The target is thioredoxin.

Target sequence: MVHKVAKKAEFDSILKSHERVAVDFTATWCGPCKMIGPKFEKLAEKYSSIKFIKVDVDENSETSEAHGISAMPTFKFFKNGLEVDKLVGANEGELDKRLLNLASL

Starting nanobody, numbered sequentially along the chain: QVQLVETGGGLVQPGGSLRLSCAASGFTFGKTYSGWARQVPGKGLEWVSRIHGDGTINYQDSVKGRFTISRDNAKSTVYLQMNSLKPEDTAVYYCAKWVLIDGIMRLLWGQGTQVTVSS

Computed backbone of the complex, before any changes:
């Protein structure tokens, strides 16, 4: 199950403590987000070397604002605390490709 | 064309009131997040007030008790009632709303309306 990070301090700590992080920026009222969310959960089982988390933009607005979220779903991919890739939109095939790439970095 | 248009700004003395309006055109006003932000001179953009999709309302601490956000879905309009205005409330005020466009939920911004609180 993908961990929902409710505070920016926790978000920042996860980026520091995990080599590879994939983030789903989402909201409960976002239709496309609800469609892709279960697929992100399933992909978390496939890529065990990647820490999967999600951020609700209403609950954790500090994090979503700090990361410039203006479209959803937005997926961000981090290596050693640095953003290395971003995907906007509910595209499972692209999401899988980006995760495969992140796992190889 | 999908857009948000702010009106109601102007010059007002400290202690005065203004009512900002944000009208949607080119789309149906949904239950998605709506809010007001302001660009204060010499500072970045900051959120002022929000109505979340579930109806929850939040205010920045500095405006709590003085500002009231509301919406009228029939008129596709969001309002910000600003009472007891202070010089530090001087800013360009923008409304924002999450809107579904081509399968992507996007944060749409209006053009802004100037509020100046000065004696």
């Amino acid at each position: 199950m993908v961990h929902k990070v409710a505070k920016k301090a926790e978000f920042d700590s996860i980026l520091k403590s995990h080599e590879r992080v994939a983030v789903d920026f989402t909201a409960t009222w976002c239709g496309p987000c609800k469609m892709i969310g279960p697929k992100f959960e399933k992909l978390a089982e496939k890529y065990s070397s990647i820490k999967f988390i999600k951020v609700d933009v209403d609950e954790n607005s500090e994090t979503s604002e700090a990361h410039g979220i203006s479209a959803m779903p937005t997926f961000k991919f981090f290596k050693n605390g640095l953003e290395v890739d971003k995907l906007v939109g509910a595209n499972e095939g692209e999401l899988d490709k980006r995760l495969l790439n992140l796992a190889s970095l | 064309q999908v857009q948000l248009v702010e009106t109601g700004g102007g010059l007002v003395q400290p202690g005065g009131s203004l009512r900002l309006s944000c009208a949607a055109s080119g789309f149906t006003f949904g239950k998605t997040y709506s809010g007001w932000a302001r660009q204060v001179p010499g500072k970045g953009l900051e959120w002022v007030s929000r109505i979340h999709g579930d109806g929850t309302i939040n205010y920045q601490d500095s405006v709590k008790g003085r500002f009231t956000i509301s919406r009228d879905n029939a008129k596709s309009t969001v309002y910000l009632q600003m009472n007891s205005l202070k010089p530090e409330d001087t800013a360009v005020y923008y409304c924002a709303k999450w809107v579904l466009i081509d399968g992507i939920m996007r944060l749409l911004w209006g053009q802004g309306t100037q509020v100046t609180v000065s004696s």

All structures and effects here are computed predictions, without experimental confirmation.

Problem 1. The binder's Arg50 (CDR2) forms a salt bridge with target Glu65 and a hydrogen bond with Ser61, while its Ile104 (CDR3) rests on target Val88. Is Arg50Gln with Ile104Trp likely to strengthen binding?

Solution. No, it probably weakens it greatly, and the starting design remains the current lead. No reliable bound arrangement emerges. Either the lost charge pairing or the added bulk could be responsible.

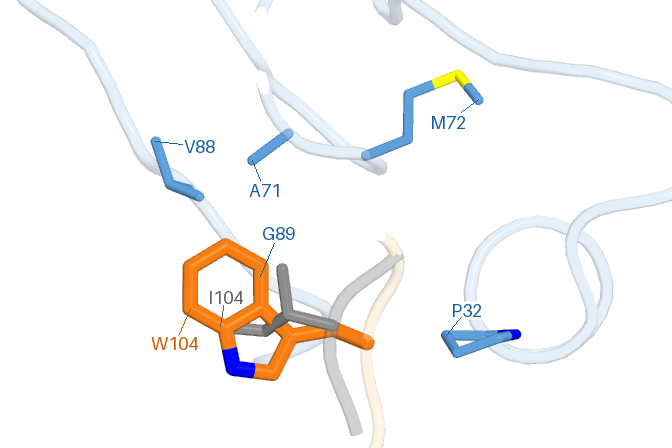
Ile104Trp near target Pro32, Met72 and Val88, with the old side chain gray, the new one orange and target residues blue. Only one of the repeated predictions is pictured each time, with dashes for its possible hydrogen bonds; the description keeps to bonds found in a majority of the models.

Problem 2. In CDR3, Leu100 touches target Pro32 and Ile104 touches target Val88. What would you expect Leu100Val with Ile104Trp to do to binding, if anything?

Solution. Probably weaken it sharply, so neither is kept. The binder cannot be placed with confidence. Ile104Trp appears in both steps so far, which makes it a suspect, although shortening Leu100 could also cost hydrophobic contact.

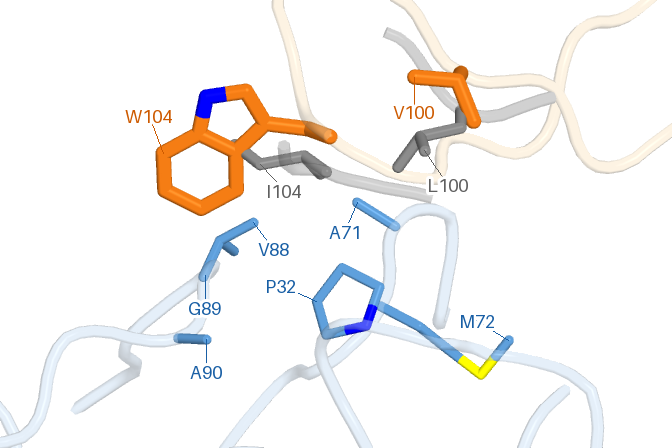
Leu100Val and Ile104Trp beside target Pro32, Met72 and Val88.

Problem 3. In CDR3, Trp98 lies against target Trp29, Ile69, Ser70, Ala71 and Met72. Binder Met105 touches target Trp29, Cys30 and Met72, sharing a backbone hydrogen bond with the last. Any binding benefit from Trp98Thr with Met105Val?

Solution. None. The pair is a large predicted liability and is dropped. The new contacts are uncertain, but two short, branched side chains probably cannot cover this largely nonpolar patch.

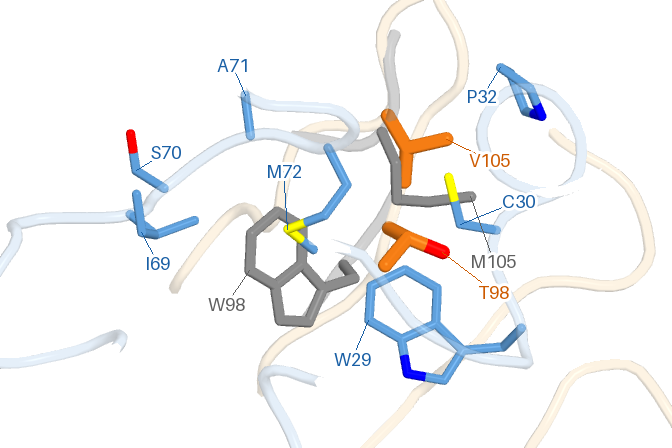
Trp98Thr and Met105Val among target Trp29, Cys30, Ser70 and Met72.

Problem 4. Binder Tyr33 (CDR1) leans on target Trp29, and binder Trp98 spans target Trp29 and Ile69 through Met72. Your budget covers only variants expected to improve binding. Does Tyr33Gln with Trp98Phe qualify?

Solution. It qualifies; predicted binding goes up, and this becomes the current lead. Gln33 still touches target Trp29 and adds a hydrogen bond to Asp58, while Phe98 keeps target Trp29, Ser70 and Met72. Elsewhere, binder Trp47 and Arg50 lose their hydrogen bonds to target Glu65 and Ser61 respectively, and binder Asp54 nears the like charge of target Asp58. The new bond or the smaller ring may outweigh these costs, but the two mutations cannot be credited separately.

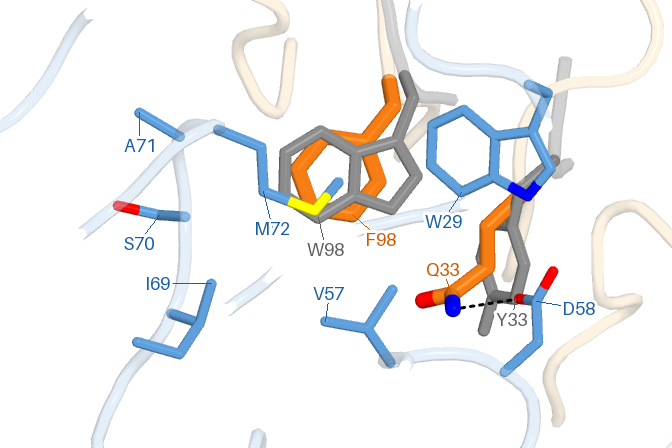
Tyr33Gln and Trp98Phe with target Trp29, Asp58, Ser70 and Met72.

Problem 5. Binder His52 (CDR2) touches and hydrogen bonds to target Asp58, while binder Met105 sits against target Trp29, Cys30 and Met72. Is His52Gln with Met105Trp likely to strengthen binding?

Solution. No, it probably weakens it severely, and the current lead stands. No dependable complex is predicted. A rigid indole may not fit where flexible methionine does, though Gln52 could also be at fault.

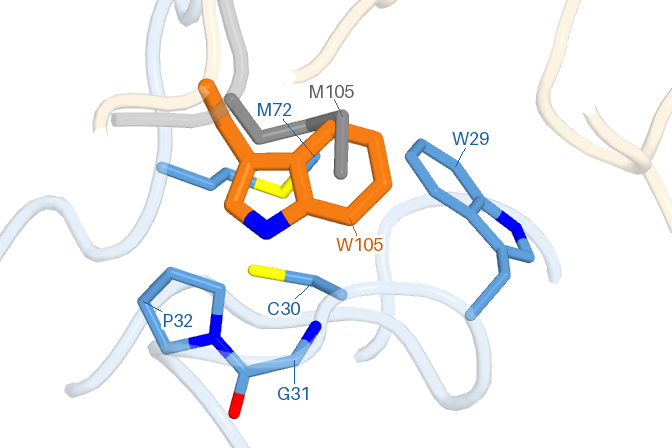
Met105Trp, overlaid on the earlier design's pose, near target Trp29, Cys30, Pro32 and Met72.

Problem 6. In CDR2, His52 and the backbone of Gly53 both hydrogen bond to target Asp58. How would you expect His52Asn with Gly53Tyr to affect binding?

Solution. It probably strengthens it, and both mutations enter the current lead. Asn52 touches target Asp58 and bonds to its backbone, while Tyr53 keeps its own backbone bond and reaches target Trp29. Binder Gln33 gains a hydrogen bond to the backbone of target Val57, and binder Asp54 no longer sits close to Asp58. The loop plausibly settles better here, though this step alone cannot say which mutation helps.

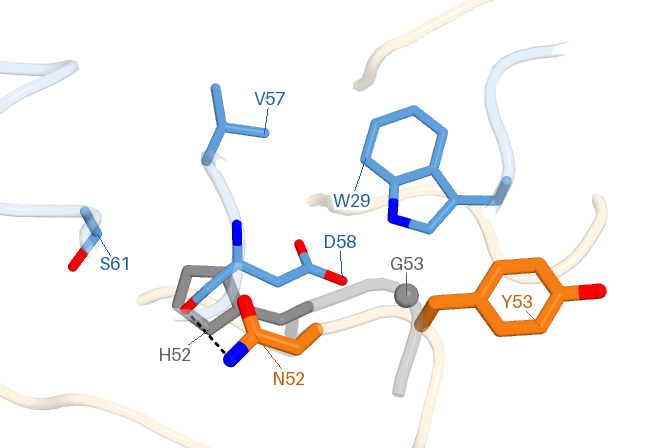
His52Asn and Gly53Tyr beside target Trp29, Val57 and Asp58.

Problem 7. Binder Asn52 nestles against target Asp58 and bonds to its backbone. Any binding benefit from the reversal Asn52His?

Solution. None. It is a major predicted liability, so Asn52 stays. His52 still hydrogen bonds to Asp58, but the bonds from binder Gln33 to target Val57 and from binder Tyr53 to target Asp58 disappear. With Tyr53 alongside, the larger histidine seems to unsettle nearby contacts.

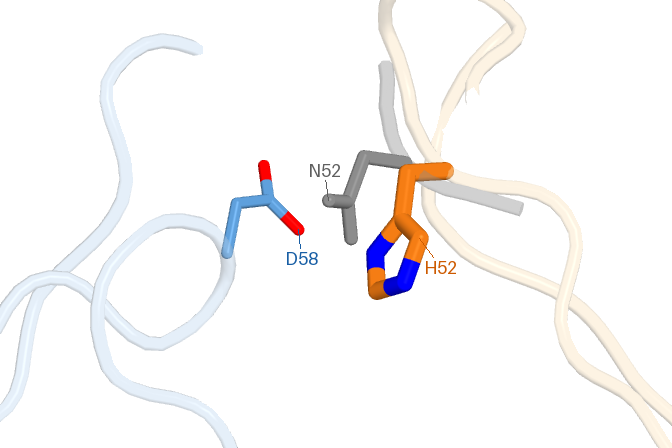
Asn52His next to target Asp58.

Problem 8. Binder Leu107 (CDR3) lies against target Ser70, and their backbones share a hydrogen bond. If only predicted gains earn a place in the budget, does Leu107Asn qualify?

Solution. It doesn't; computed binding drops steeply, and Leu107 is retained. Asn107 keeps both interactions, while binder Arg50 loses its packing against target Glu65. These contacts hardly explain so large a drop, though partly burying a polar amide may be costly.

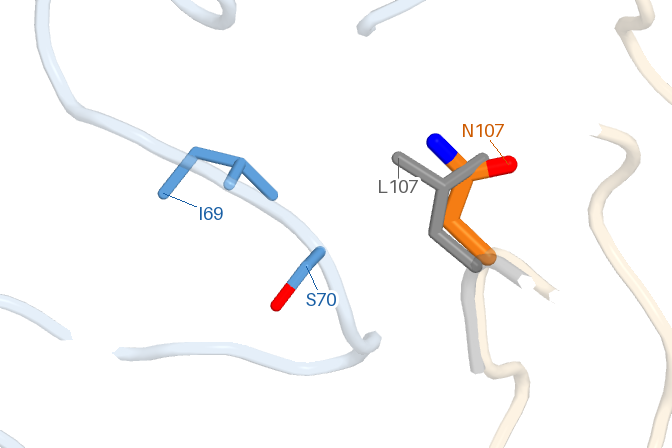
Leu107Asn beside target Ile69 and Ser70.

Problem 9. Binder Gln33 touches target Trp29 and bonds to Asp58 and the Val57 backbone, while binder Phe98 covers target Trp29, Ser70 and Met72. Is Gln33Arg with Phe98Ile likely to strengthen binding?

Solution. No, it probably weakens it greatly, and both are discarded. The binder's position becomes uncertain. Arginine could pair with aspartate in principle but may be too long here, and isoleucine lacks a flat aromatic face.

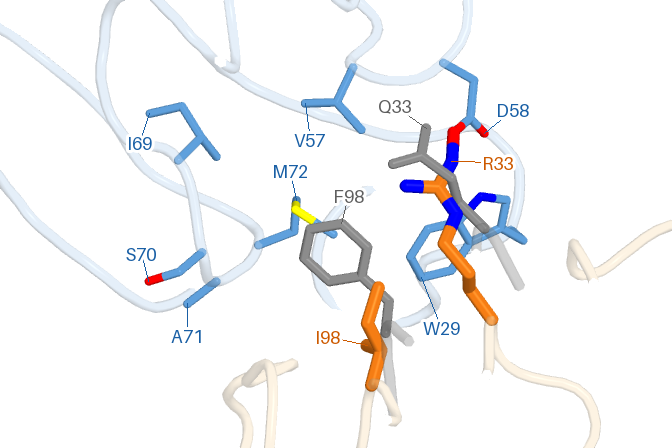
Gln33Arg and Phe98Ile among target Trp29, Val57, Asp58 and Met72.

Problem 10. Binder Thr32 (CDR1) contacts target Trp29, whereas binder Arg106 (CDR3) only grazes target Ser70 and Ala71. What, if anything, would you expect Thr32Ala with Arg106Gly to do to binding?

Solution. Probably weaken it a great deal, leaving the current lead unchanged. There is no trustworthy structure to inspect. Alanine may give up contact with Trp29, or glycine may make CDR3 too flexible.

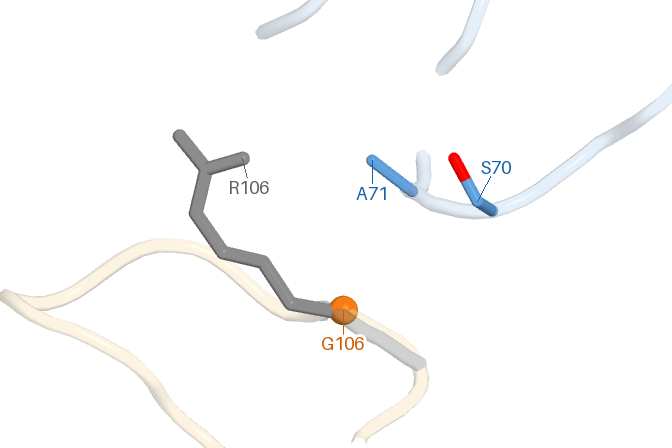
Arg106Gly, overlaid on the earlier design's pose, near target Ser70 and Ala71.

Problem 11. Binder Asn52 touches target Asp58 and hydrogen bonds to its backbone. Any binding benefit from Asn52Gln?

Solution. None. The predicted penalty is large, and Asn52 stays. Gln52 touches Asp58 without bonding to it. The binder also loses Gln33's bond to target Val57, Tyr53's bond to target Asp58 and Arg50's packing against target Glu65. Both side chains end in an amide, so the extra length is the likely trouble.

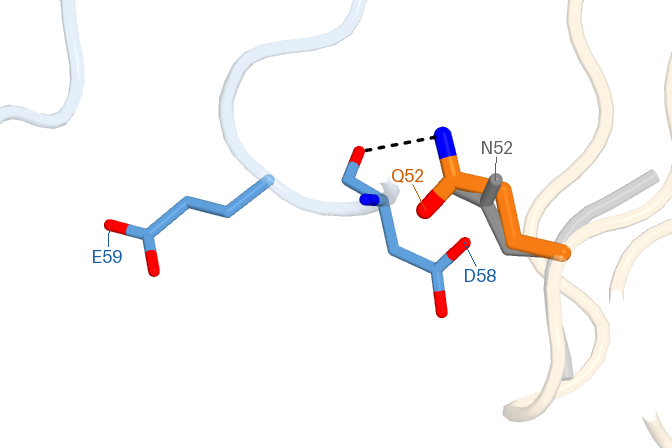
Asn52Gln beside target Asp58 and Glu59.

Problem 12. Binder Tyr53 rests on target Trp29, and its backbone bonds to target Asp58. You can afford only variants predicted to bind better. Does Tyr53Gly qualify?

Solution. It qualifies; modelled binding rises, making this the current lead. Gly53 gives up Trp29 but keeps the backbone bond, so the ring appears dispensable, though the contacts do not explain the gain. This design differs from that of step 4 only by His52Asn, which isolates that mutation as beneficial.

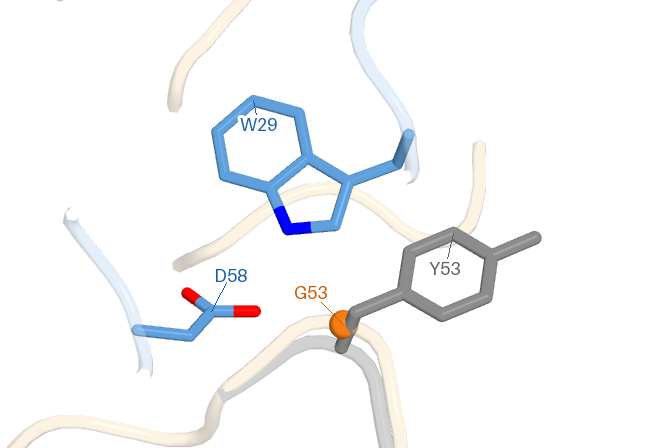
Tyr53Gly with target Trp29 and Asp58.

Problem 13. In the current lead, Asn52 simply rests against target Asp58, and Phe98 meets target Trp29, Ser70 and Met72. Is Asn52Ile with Phe98Val likely to strengthen binding?

Solution. No, it probably weakens it severely, so neither carries forward. No convincing binding mode appears. Isoleucine puts a nonpolar group beside a charge and valine removes the ring, and either could account for the loss.

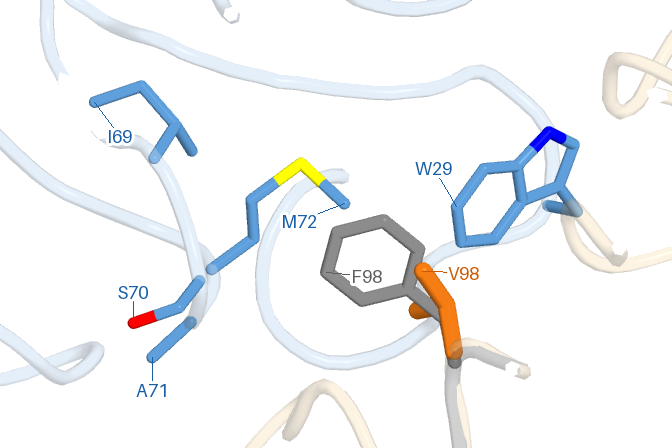
Phe98Val, overlaid on the earlier design's pose, near target Trp29, Ser70 and Met72.

Problem 14. Binder Gly53 bonds to target Asp58 through its backbone. What would you expect Gly53Ser to do to the strength of binding?

Solution. Probably lower it sharply, so Gly53 remains. Ser53 touches target Trp29 but loses the backbone bond. Size alone is an unlikely cause, since the larger tyrosine kept that bond. Glycine may best allow the loop shape this site favors.

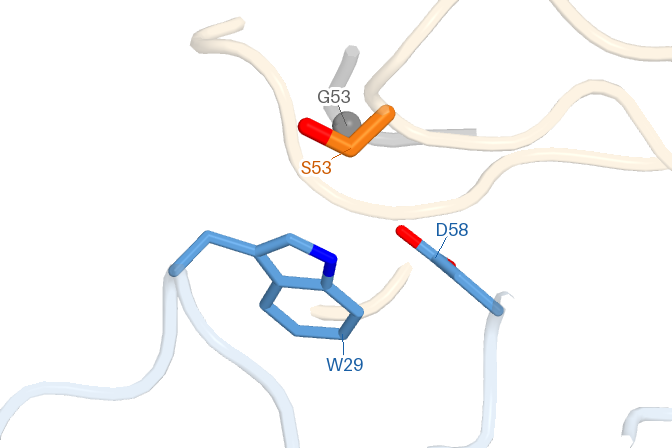
Gly53Ser near target Trp29 and Asp58.

Problem 15. Binder Phe98 contacts target Trp29, Ser70 and Met72, and binder Leu100 contacts target Pro32. Any binding benefit from Phe98Pro with Leu100Phe?

Solution. None. The pair is predicted to be a serious liability and is set aside. The binder finds no well-defined position. Proline removes the aromatic ring and may distort CDR3, while Phe100 may crowd target Pro32.

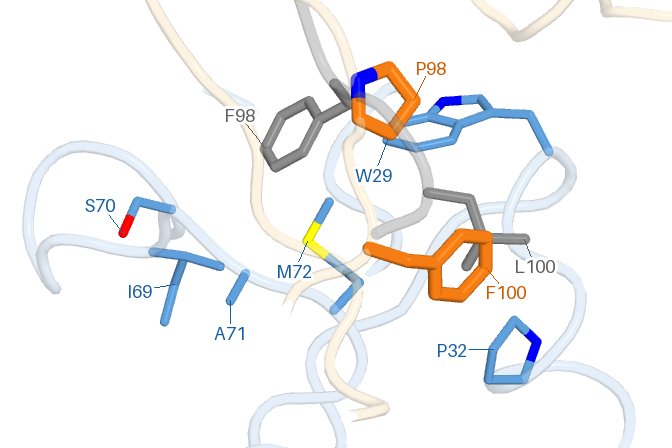
Phe98Pro and Leu100Phe among target Trp29, Pro32, Ser70 and Met72.

Problem 16. Binder Arg106 just brushes target Ser70 and Ala71. With funds only for expected gains in binding, does Arg106Tyr qualify?

Solution. It doesn't; predicted binding goes down, though less steeply than in the other losses, and Arg106 stays. Tyr106 packs against target Ala71, and binder Ile104 gains contact with target Gly89. These added contacts do not explain the decline.

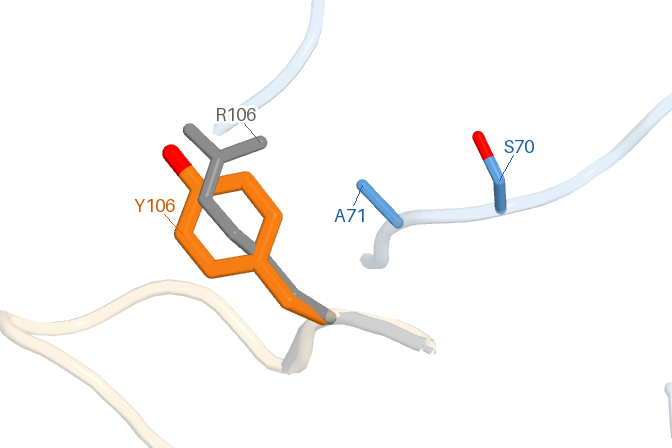
Arg106Tyr beside target Ser70 and Ala71.

The best design overall comes from step 12 and carries Tyr33Gln, His52Asn and Trp98Phe. Its predicted binding is far better than that of the start, and its interface is modelled with moderate confidence.

Final sequence: QVQLVETGGGLVQPGGSLRLSCAASGFTFGKTQSGWARQVPGKGLEWVSRINGDGTINYQDSVKGRFTISRDNAKSTVYLQMNSLKPEDTAVYYCAKFVLIDGIMRLLWGQGTQVTVSS

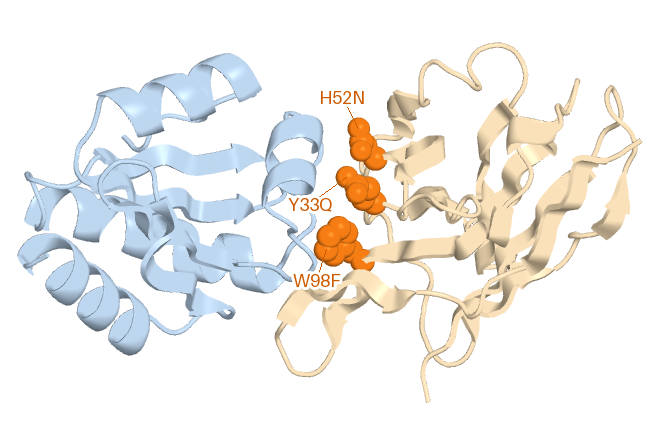
The final complex, with the target pale blue, the binder pale orange and the side chains from Tyr33Gln, His52Asn and Trp98Phe as orange spheres.

The predictions favor a binder that covers target Trp29 and Met72 with an aromatic residue at position 98 and a flexible, nonpolar one at 105, here phenylalanine and methionine. Binder Thr32 also meets Trp29, aliphatic Leu100 and Ile104 cover target Pro32 and Val88, and the backbones of Met105 and Leu107 pair with target Met72 and Ser70. Variants that remove the aromatic ring at 98 or put tryptophan at 104 or 105 fare badly, although each carries another mutation too.

Around target Val57 and Asp58, the predictions favor neutral polar side chains of suitable length and a compact loop: binder Gln33, Asn52 and Gly53. Binder Arg50 supplies the opposite charge to target Glu65, which framework Trp47 also touches. Single mutations give the clearest advice on what to avoid in the binder: histidine or glutamine at 52, serine or tyrosine at 53, asparagine at 107 and tyrosine at 106.